# A nanobody against a ribonuclease P protein

A tryptophan on one of the target's helices is the landmark of this site, with its broad indole ring and two lysines about a turn further on. The target is the ribonuclease P protein component of an uncultured Campylobacter species, or possibly one domain of it, and the binder is a 112-residue nanobody. All structures and outcomes here come from computational prediction, and none has been measured.

Target sequence: MSTISDAFEFSELYKNANKWHCVGVIIFYLPCDEMKVAFVASKKVGKSVLRNRAKRLLRVVFSSLSDTLSVGKYAFVAKSDFKDLDYLTFKKNVIWGLKKLKCLDPCV

Starting nanobody: EVQLVESGGGLVQAGGSLRLSCVASGITSSGDYAAWYRQPPGNERDWVATINPEFIAYADSVKGRFTVSRDNAKNTLYLQMNSLEPEDTATYYCWDQENDIWGQGTLVTVSS

Numbering runs sequentially along each chain and follows no antibody scheme. The landmark is target W96, which the binder's Y33, N52 and E54 touch at the outset. The binder's CDR3 lies against a strand holding target W20, H21 and C22, while its framework meets the target between D81 and D86.

Each mutant is made from the working design, the best so far, and compared with it. Changes always refer to the binder.

## 1. T50G

T50, in CDR2, only grazes target V23. Glycine removes its side chain.

The change is predicted to destabilize the complex severely and is dropped. No reliable binding arrangement emerges. So faint a contact hardly explains the loss, but threonine may support the local backbone, which glycine would loosen.

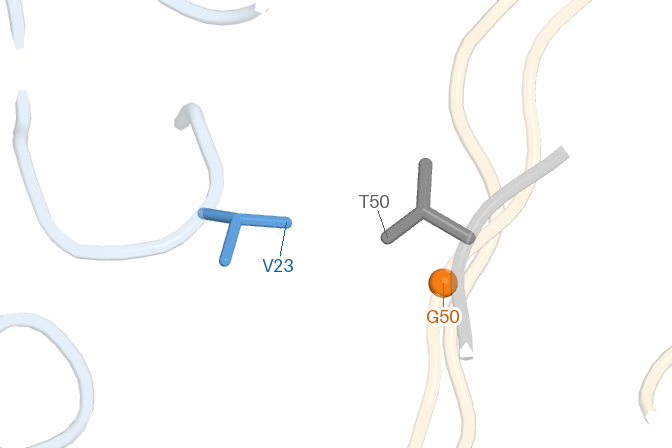
T50G beside target V23, with the old side chain gray, the new one orange and target residues blue, as in all the close-ups. These views use one predicted model apiece and draw its polar contacts as dashes; a bond that most other predictions lack is treated as absent in the text.

## 2. D100W

D100, in CDR3, rests against target H21. Tryptophan replaces its small acidic group with a large aromatic one.

Computed binding goes down sharply, so aspartate stays. The mutant cannot be placed on the target with confidence. Possibly the indole is too bulky for the space beside the target's strand.

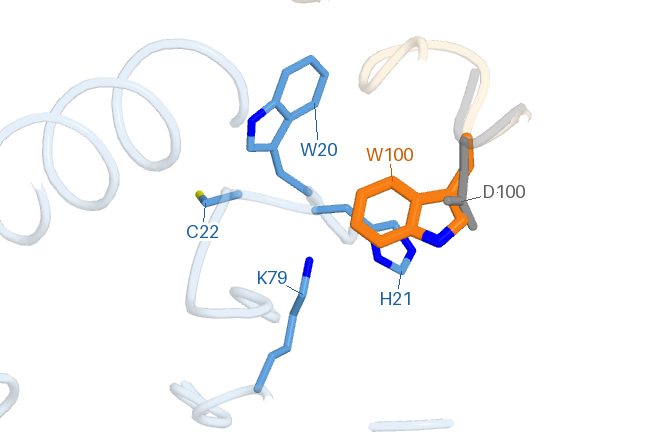
D100W laid onto the earlier design's pose, with target W20, H21, C22 and K79.

## 3. Y33H

Y33, in CDR1, touches target W20, W96 and K100. Histidine offers a smaller, more polar ring.

This change is expected to enhance affinity, and the mutant becomes the working design. H33 keeps both target tryptophans but leaves the lysine. Elsewhere, binder P53 now packs against target W96, binder E54 against target K99, and binder W95 against target V23. The smaller ring may let these residues settle closer.

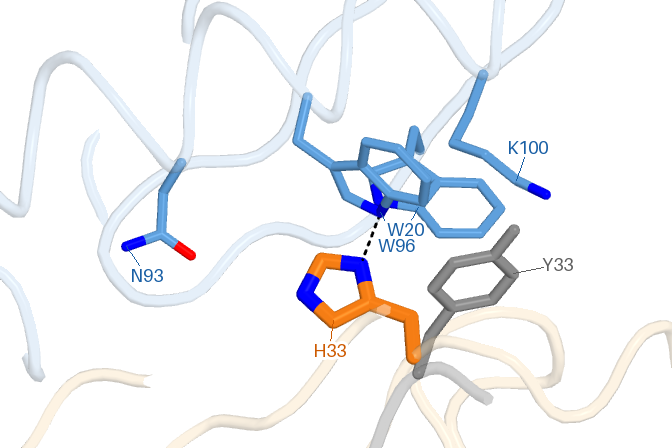
Y33H with target W20, N93, W96 and K100.

## 4. H33V

H33 contacts target W20 and W96. Valine trades its ring for a short, branched hydrocarbon.

Computed binding is essentially unchanged, and histidine is retained. V33 touches target W96 but no longer reaches W20, which suggests that this position's contact with W20 adds little.

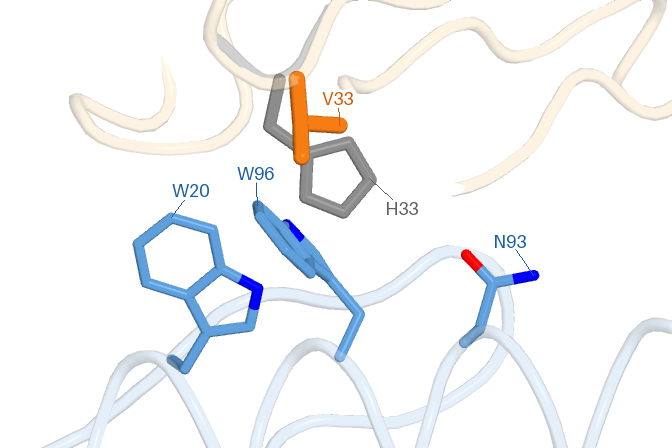
H33V near target W20, N93 and W96.

## 5. P53D

P53, in CDR2, lies against target W96. Aspartate frees the backbone from proline's ring and adds a negative charge.

The change is predicted to stabilize the complex and joins H33 in the working design. D53 forms a hydrogen bond to target W96 and a salt bridge with target K100, while binder Q97 gains contact with the same tryptophan. A carboxylate probably suits this spot because it can both accept a bond from the indole NH and pair with the lysine.

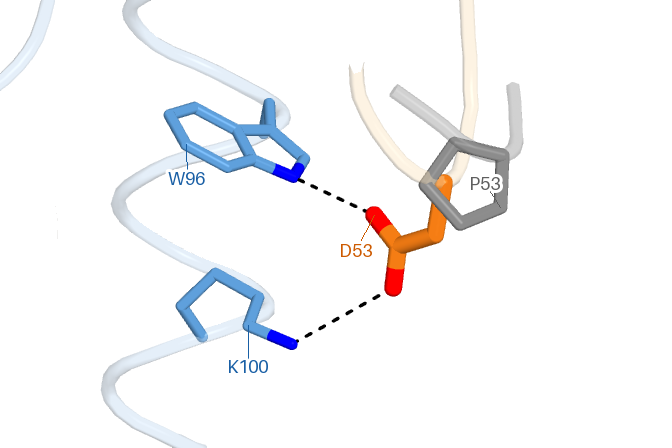
P53D alongside target W96 and K100.

## 6. N52L

N52, in CDR2, packs against target W96. Leucine is similar in size but nonpolar.

A large reduction in affinity is expected, and asparagine stays. L52 touches target K92 and N93 as well as W96, and binder F55 gains target L88 and T89. However, binder H33 leaves target W20 as it takes up a hydrogen bond to W96, and binder D46 loses its salt bridge with target K83. The added packing seems to come at the cost of reseating the nanobody.

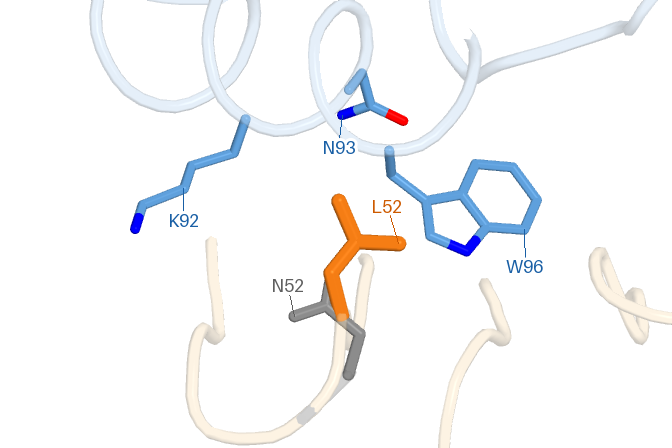
N52L with target K92, N93 and W96, the old binder laid onto the new pose.

## 7. W95F

W95, in CDR3, covers target H21, C22 and V23. Phenylalanine is also aromatic, but smaller.

Computed binding goes down steeply, and the mutant is set aside. F95 has no consistent contact with the target. Binder T50 now packs against target V23, while binder W47 loses target T89. A single ring apparently lacks the reach of the indole.

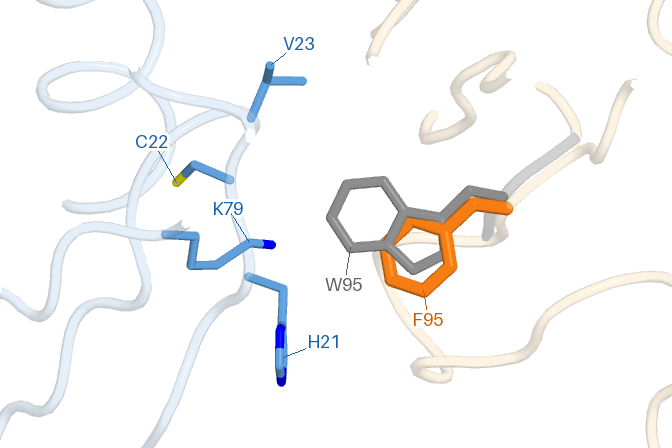
W95F facing target H21, C22, V23 and K79.

## 8. N52R

Arginine puts a long, positive side chain where N52 meets target W96.

The complex is predicted to be strongly destabilized, so the working design stands. No dependable pose is found. Crowding is a plausible cause, as is adding positive charge near a lysine-rich helix.

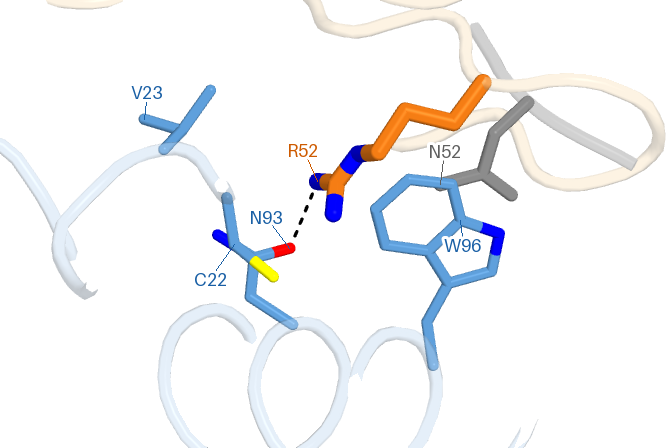
N52R with target C22, V23, N93 and W96.

## 9. T28N, S30N, H33F and D100G

In CDR1, T28 and S30 have no regular target contact, while H33 touches target W20 and W96. In CDR3, D100 touches target H21.

Together these changes are expected to reduce affinity greatly, and none is kept. The nanobody shifts, none of the new residues holds a lasting contact, and binder W47 loses target T89. A larger ring at 33 or a more flexible CDR3 could be responsible, but the effects cannot be separated.

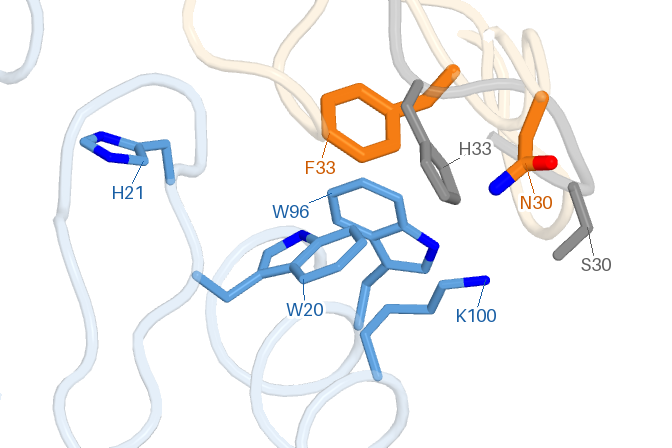
H33F and S30N with target W20, H21, W96 and K100.

## 10. H33A

Alanine cuts H33, which touches target W20 and W96, back to a methyl group.

No appreciable change in affinity is expected, and the working design keeps histidine. Like valine, A33 contacts only target W96. This position evidently does not need a ring.

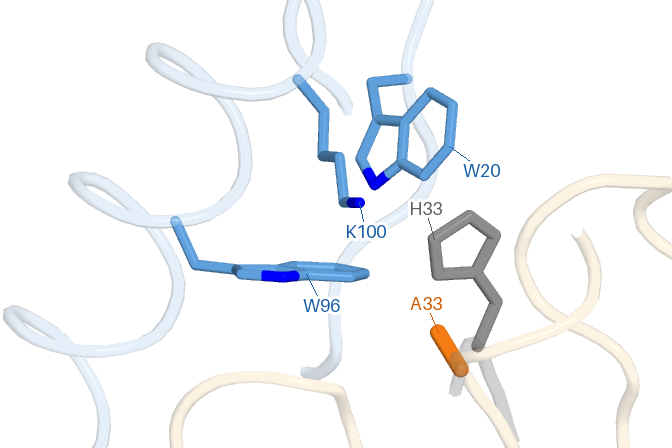
H33A near target W20, W96 and K100.

## 11. H33T

Threonine replaces the H33 ring beside target W20 and W96. It has roughly the shape of valine but carries a hydroxyl.

Computed binding goes down, and the change is discarded. T33 hydrogen-bonds to target W96, while binder D53 loses both its bond to that residue and its salt bridge with target K100. Binder F55 also leaves the tryptophan, and new contacts from binder Q97 to target W20 and H21 do not compensate. Since valine is tolerated, the hydroxyl is the likely cause, perhaps by competing with D53 for the indole NH.

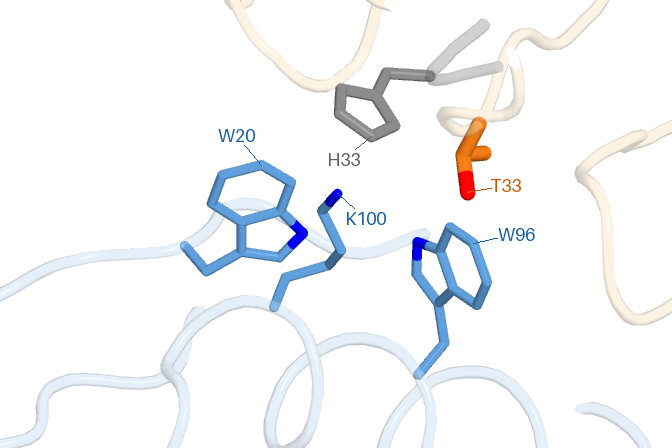
H33T with target W20, W96 and K100.

## 12. N52D

Aspartate keeps the shape of N52, which lies against target W96, but exchanges the amide for a carboxylate.

The change is predicted to destabilize the complex markedly and is not carried forward. The mutant's placement is uncertain. Size cannot account for this. The loop may need the amide's hydrogen-bond donor, or may not tolerate another acid next to binder D53 and E54.

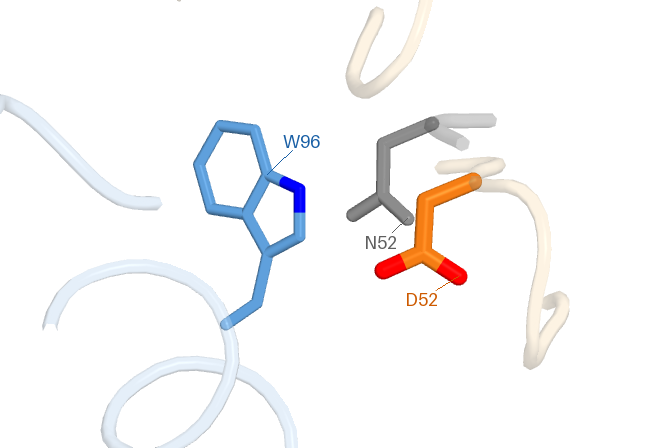
N52D beside target W96.

## 13. W95S

Serine puts a small polar group where W95 spans target H21, C22 and V23.

Affinity is expected to fall, so tryptophan remains. S95 makes no persistent contact, and the rest of CDR3 loosens: binder Q97 loses target H21 and W96, and binder D100 also leaves H21. Binder E44 and R45 pick up target K83, and binder T50 packs against target V23. These framework gains might explain why serine costs less than phenylalanine, though neither replaces the indole.

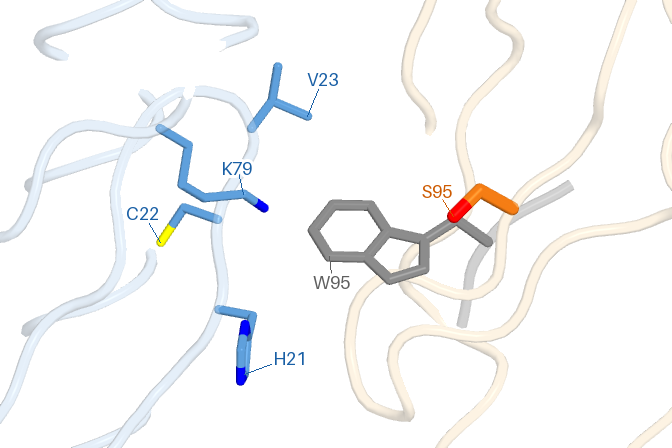
W95S facing target H21, C22, V23 and K79.

## 14. A35L, E54K, F55Y and A57Q

A35, in CDR1, brushes target V23. In CDR2, E54 touches target W96 and pairs with K99, F55 packs against target K92, N93 and W96, and A57 grazes target T89.

Computed binding goes down drastically, and the whole set is dropped. No credible pose remains. E54K is a natural suspect because it puts like charges where a salt bridge was, but the other changes all add bulk and could contribute.

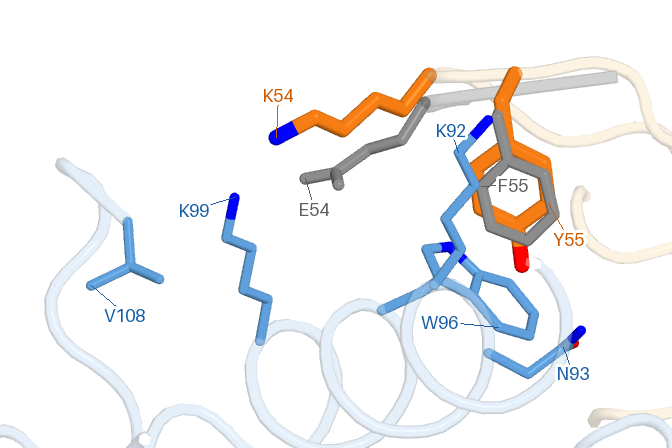
F55Y and E54K laid onto the earlier design's pose, with target K92, N93, W96, K99 and V108.

## 15. S30N, D32Q, H33G and D100N

In CDR1, S30 has no regular contact, D32 barely meets target W96, and H33 touches target W20 and W96. In CDR3, D100 rests on target H21.

The combination is expected to enhance affinity and becomes the working design. Q32 hydrogen-bonds to target K100, G33 only brushes target W96, N100 keeps target H21, and N30 has no lasting contact. Glutamine's longer reach and the room left by glycine may both help, but no single change can be credited.

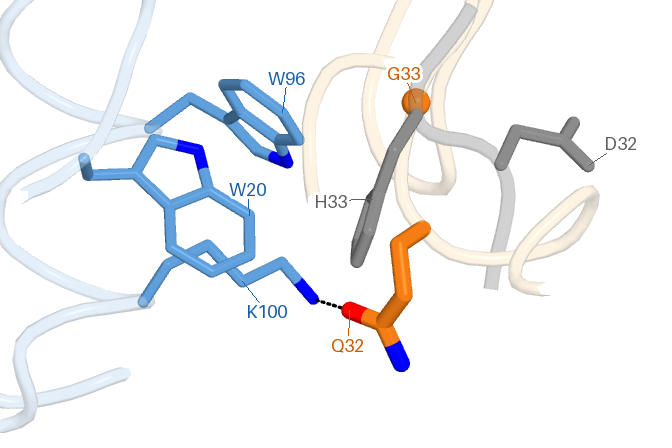
H33G and D32Q with target W20, W96 and K100.

## 16. G33N, D53T, F55W and N100H

G33 grazes target W96, and D53 bonds to target W96 and K100. F55 lies along target K92, N93 and W96, while N100 touches target H21.

A major destabilization of the complex is predicted, and the working design is unaltered. The mutant has no well-defined pose. Losing the D53 carboxylate is a plausible cause, though the larger residues at 33, 55 and 100 may also matter.

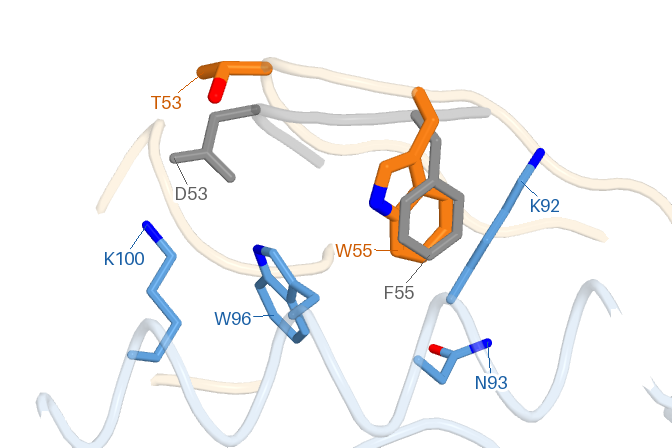
F55W and D53T laid onto the earlier design's pose, with target K92, N93, W96 and K100.

## 17. N100D

N100 contacts target H21, and this change restores the original aspartate.

Computed binding holds about level, so asparagine stays. D100 makes the same contact, and binder E54 adds packing against target K99. Charge seems unimportant here, which suggests that the gain in mutant 15 comes from its CDR1 changes.

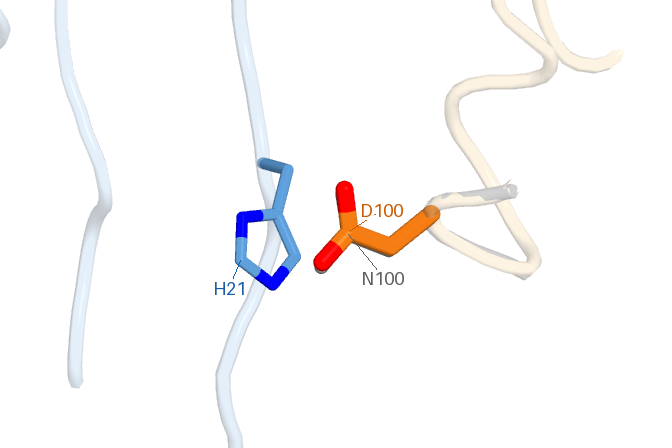
N100D beside target H21.

## 18. N52F

Phenylalanine brings an aromatic ring to the spot where N52 touches target W96.

The change is expected to reduce affinity heavily and is not adopted. No trustworthy pose emerges to show any ring stacking. With leucine, arginine and aspartate also disfavored, the position appears to need a compact, neutral, polar side chain.

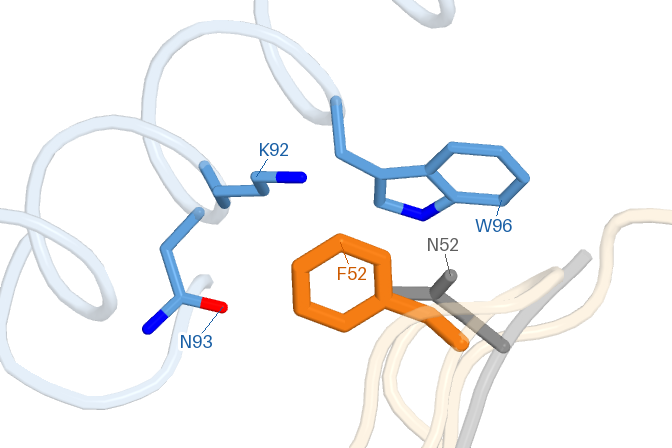
N52F with target K92, N93 and W96.

## What this target wants from a binder

The best design overall is mutant 15, which differs from the start by S30N, D32Q, Y33G, P53D and D100N. Its interface is confidently modelled, and its predicted binding is far better than that of the starting nanobody.

Final nanobody: EVQLVESGGGLVQAGGSLRLSCVASGITSNGQGAAWYRQPPGNERDWVATINDEFIAYADSVKGRFTVSRDNAKNTLYLQMNSLEPEDTATYYCWDQENNIWGQGTLVTVSS

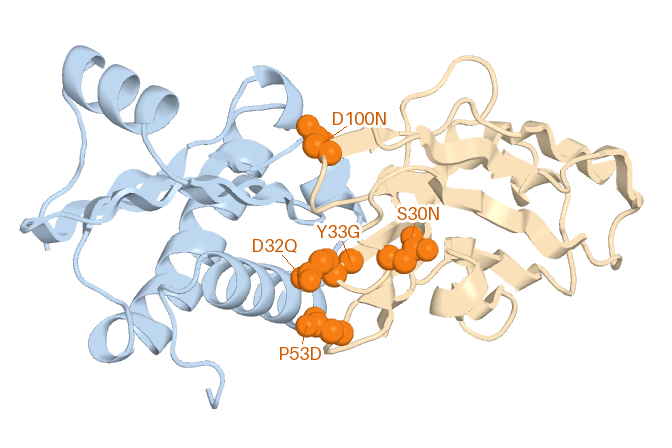
The final complex, with the target pale blue, the binder pale orange and side chains that differ from the start as orange spheres.

The predictions favor surrounding target W96 with well-placed polar groups. Binder position 52 prefers asparagine to every alternative tried, and 53 favors an aspartate that engages both target W96 and K100. Binder Q32 also bonds to that lysine, E54 pairs with target K99, and F55 packs along the helix, although these three are never tested singly. Position 33 can be small: alanine and valine match histidine, and the best design has glycine.

At the target's strand, the predictions favor tryptophan at binder 95 to span target H21, C22 and V23, and either asparagine or aspartate at binder 100. Binder T50 is worth keeping despite its slight contact. In the framework, binder Y37 bonds to target D81, D46 pairs with target K83, and W47 packs against target V23, D84, L85 and T89. These residues are never varied, so their preferences remain open.

The predictions argue against glycine at binder 50, tyrosine or threonine at 33, bulk, charge or a purely nonpolar side chain at 52, a smaller residue at 95, and tryptophan at 100. They also caution against adding a contact that displaces existing ones around target W96.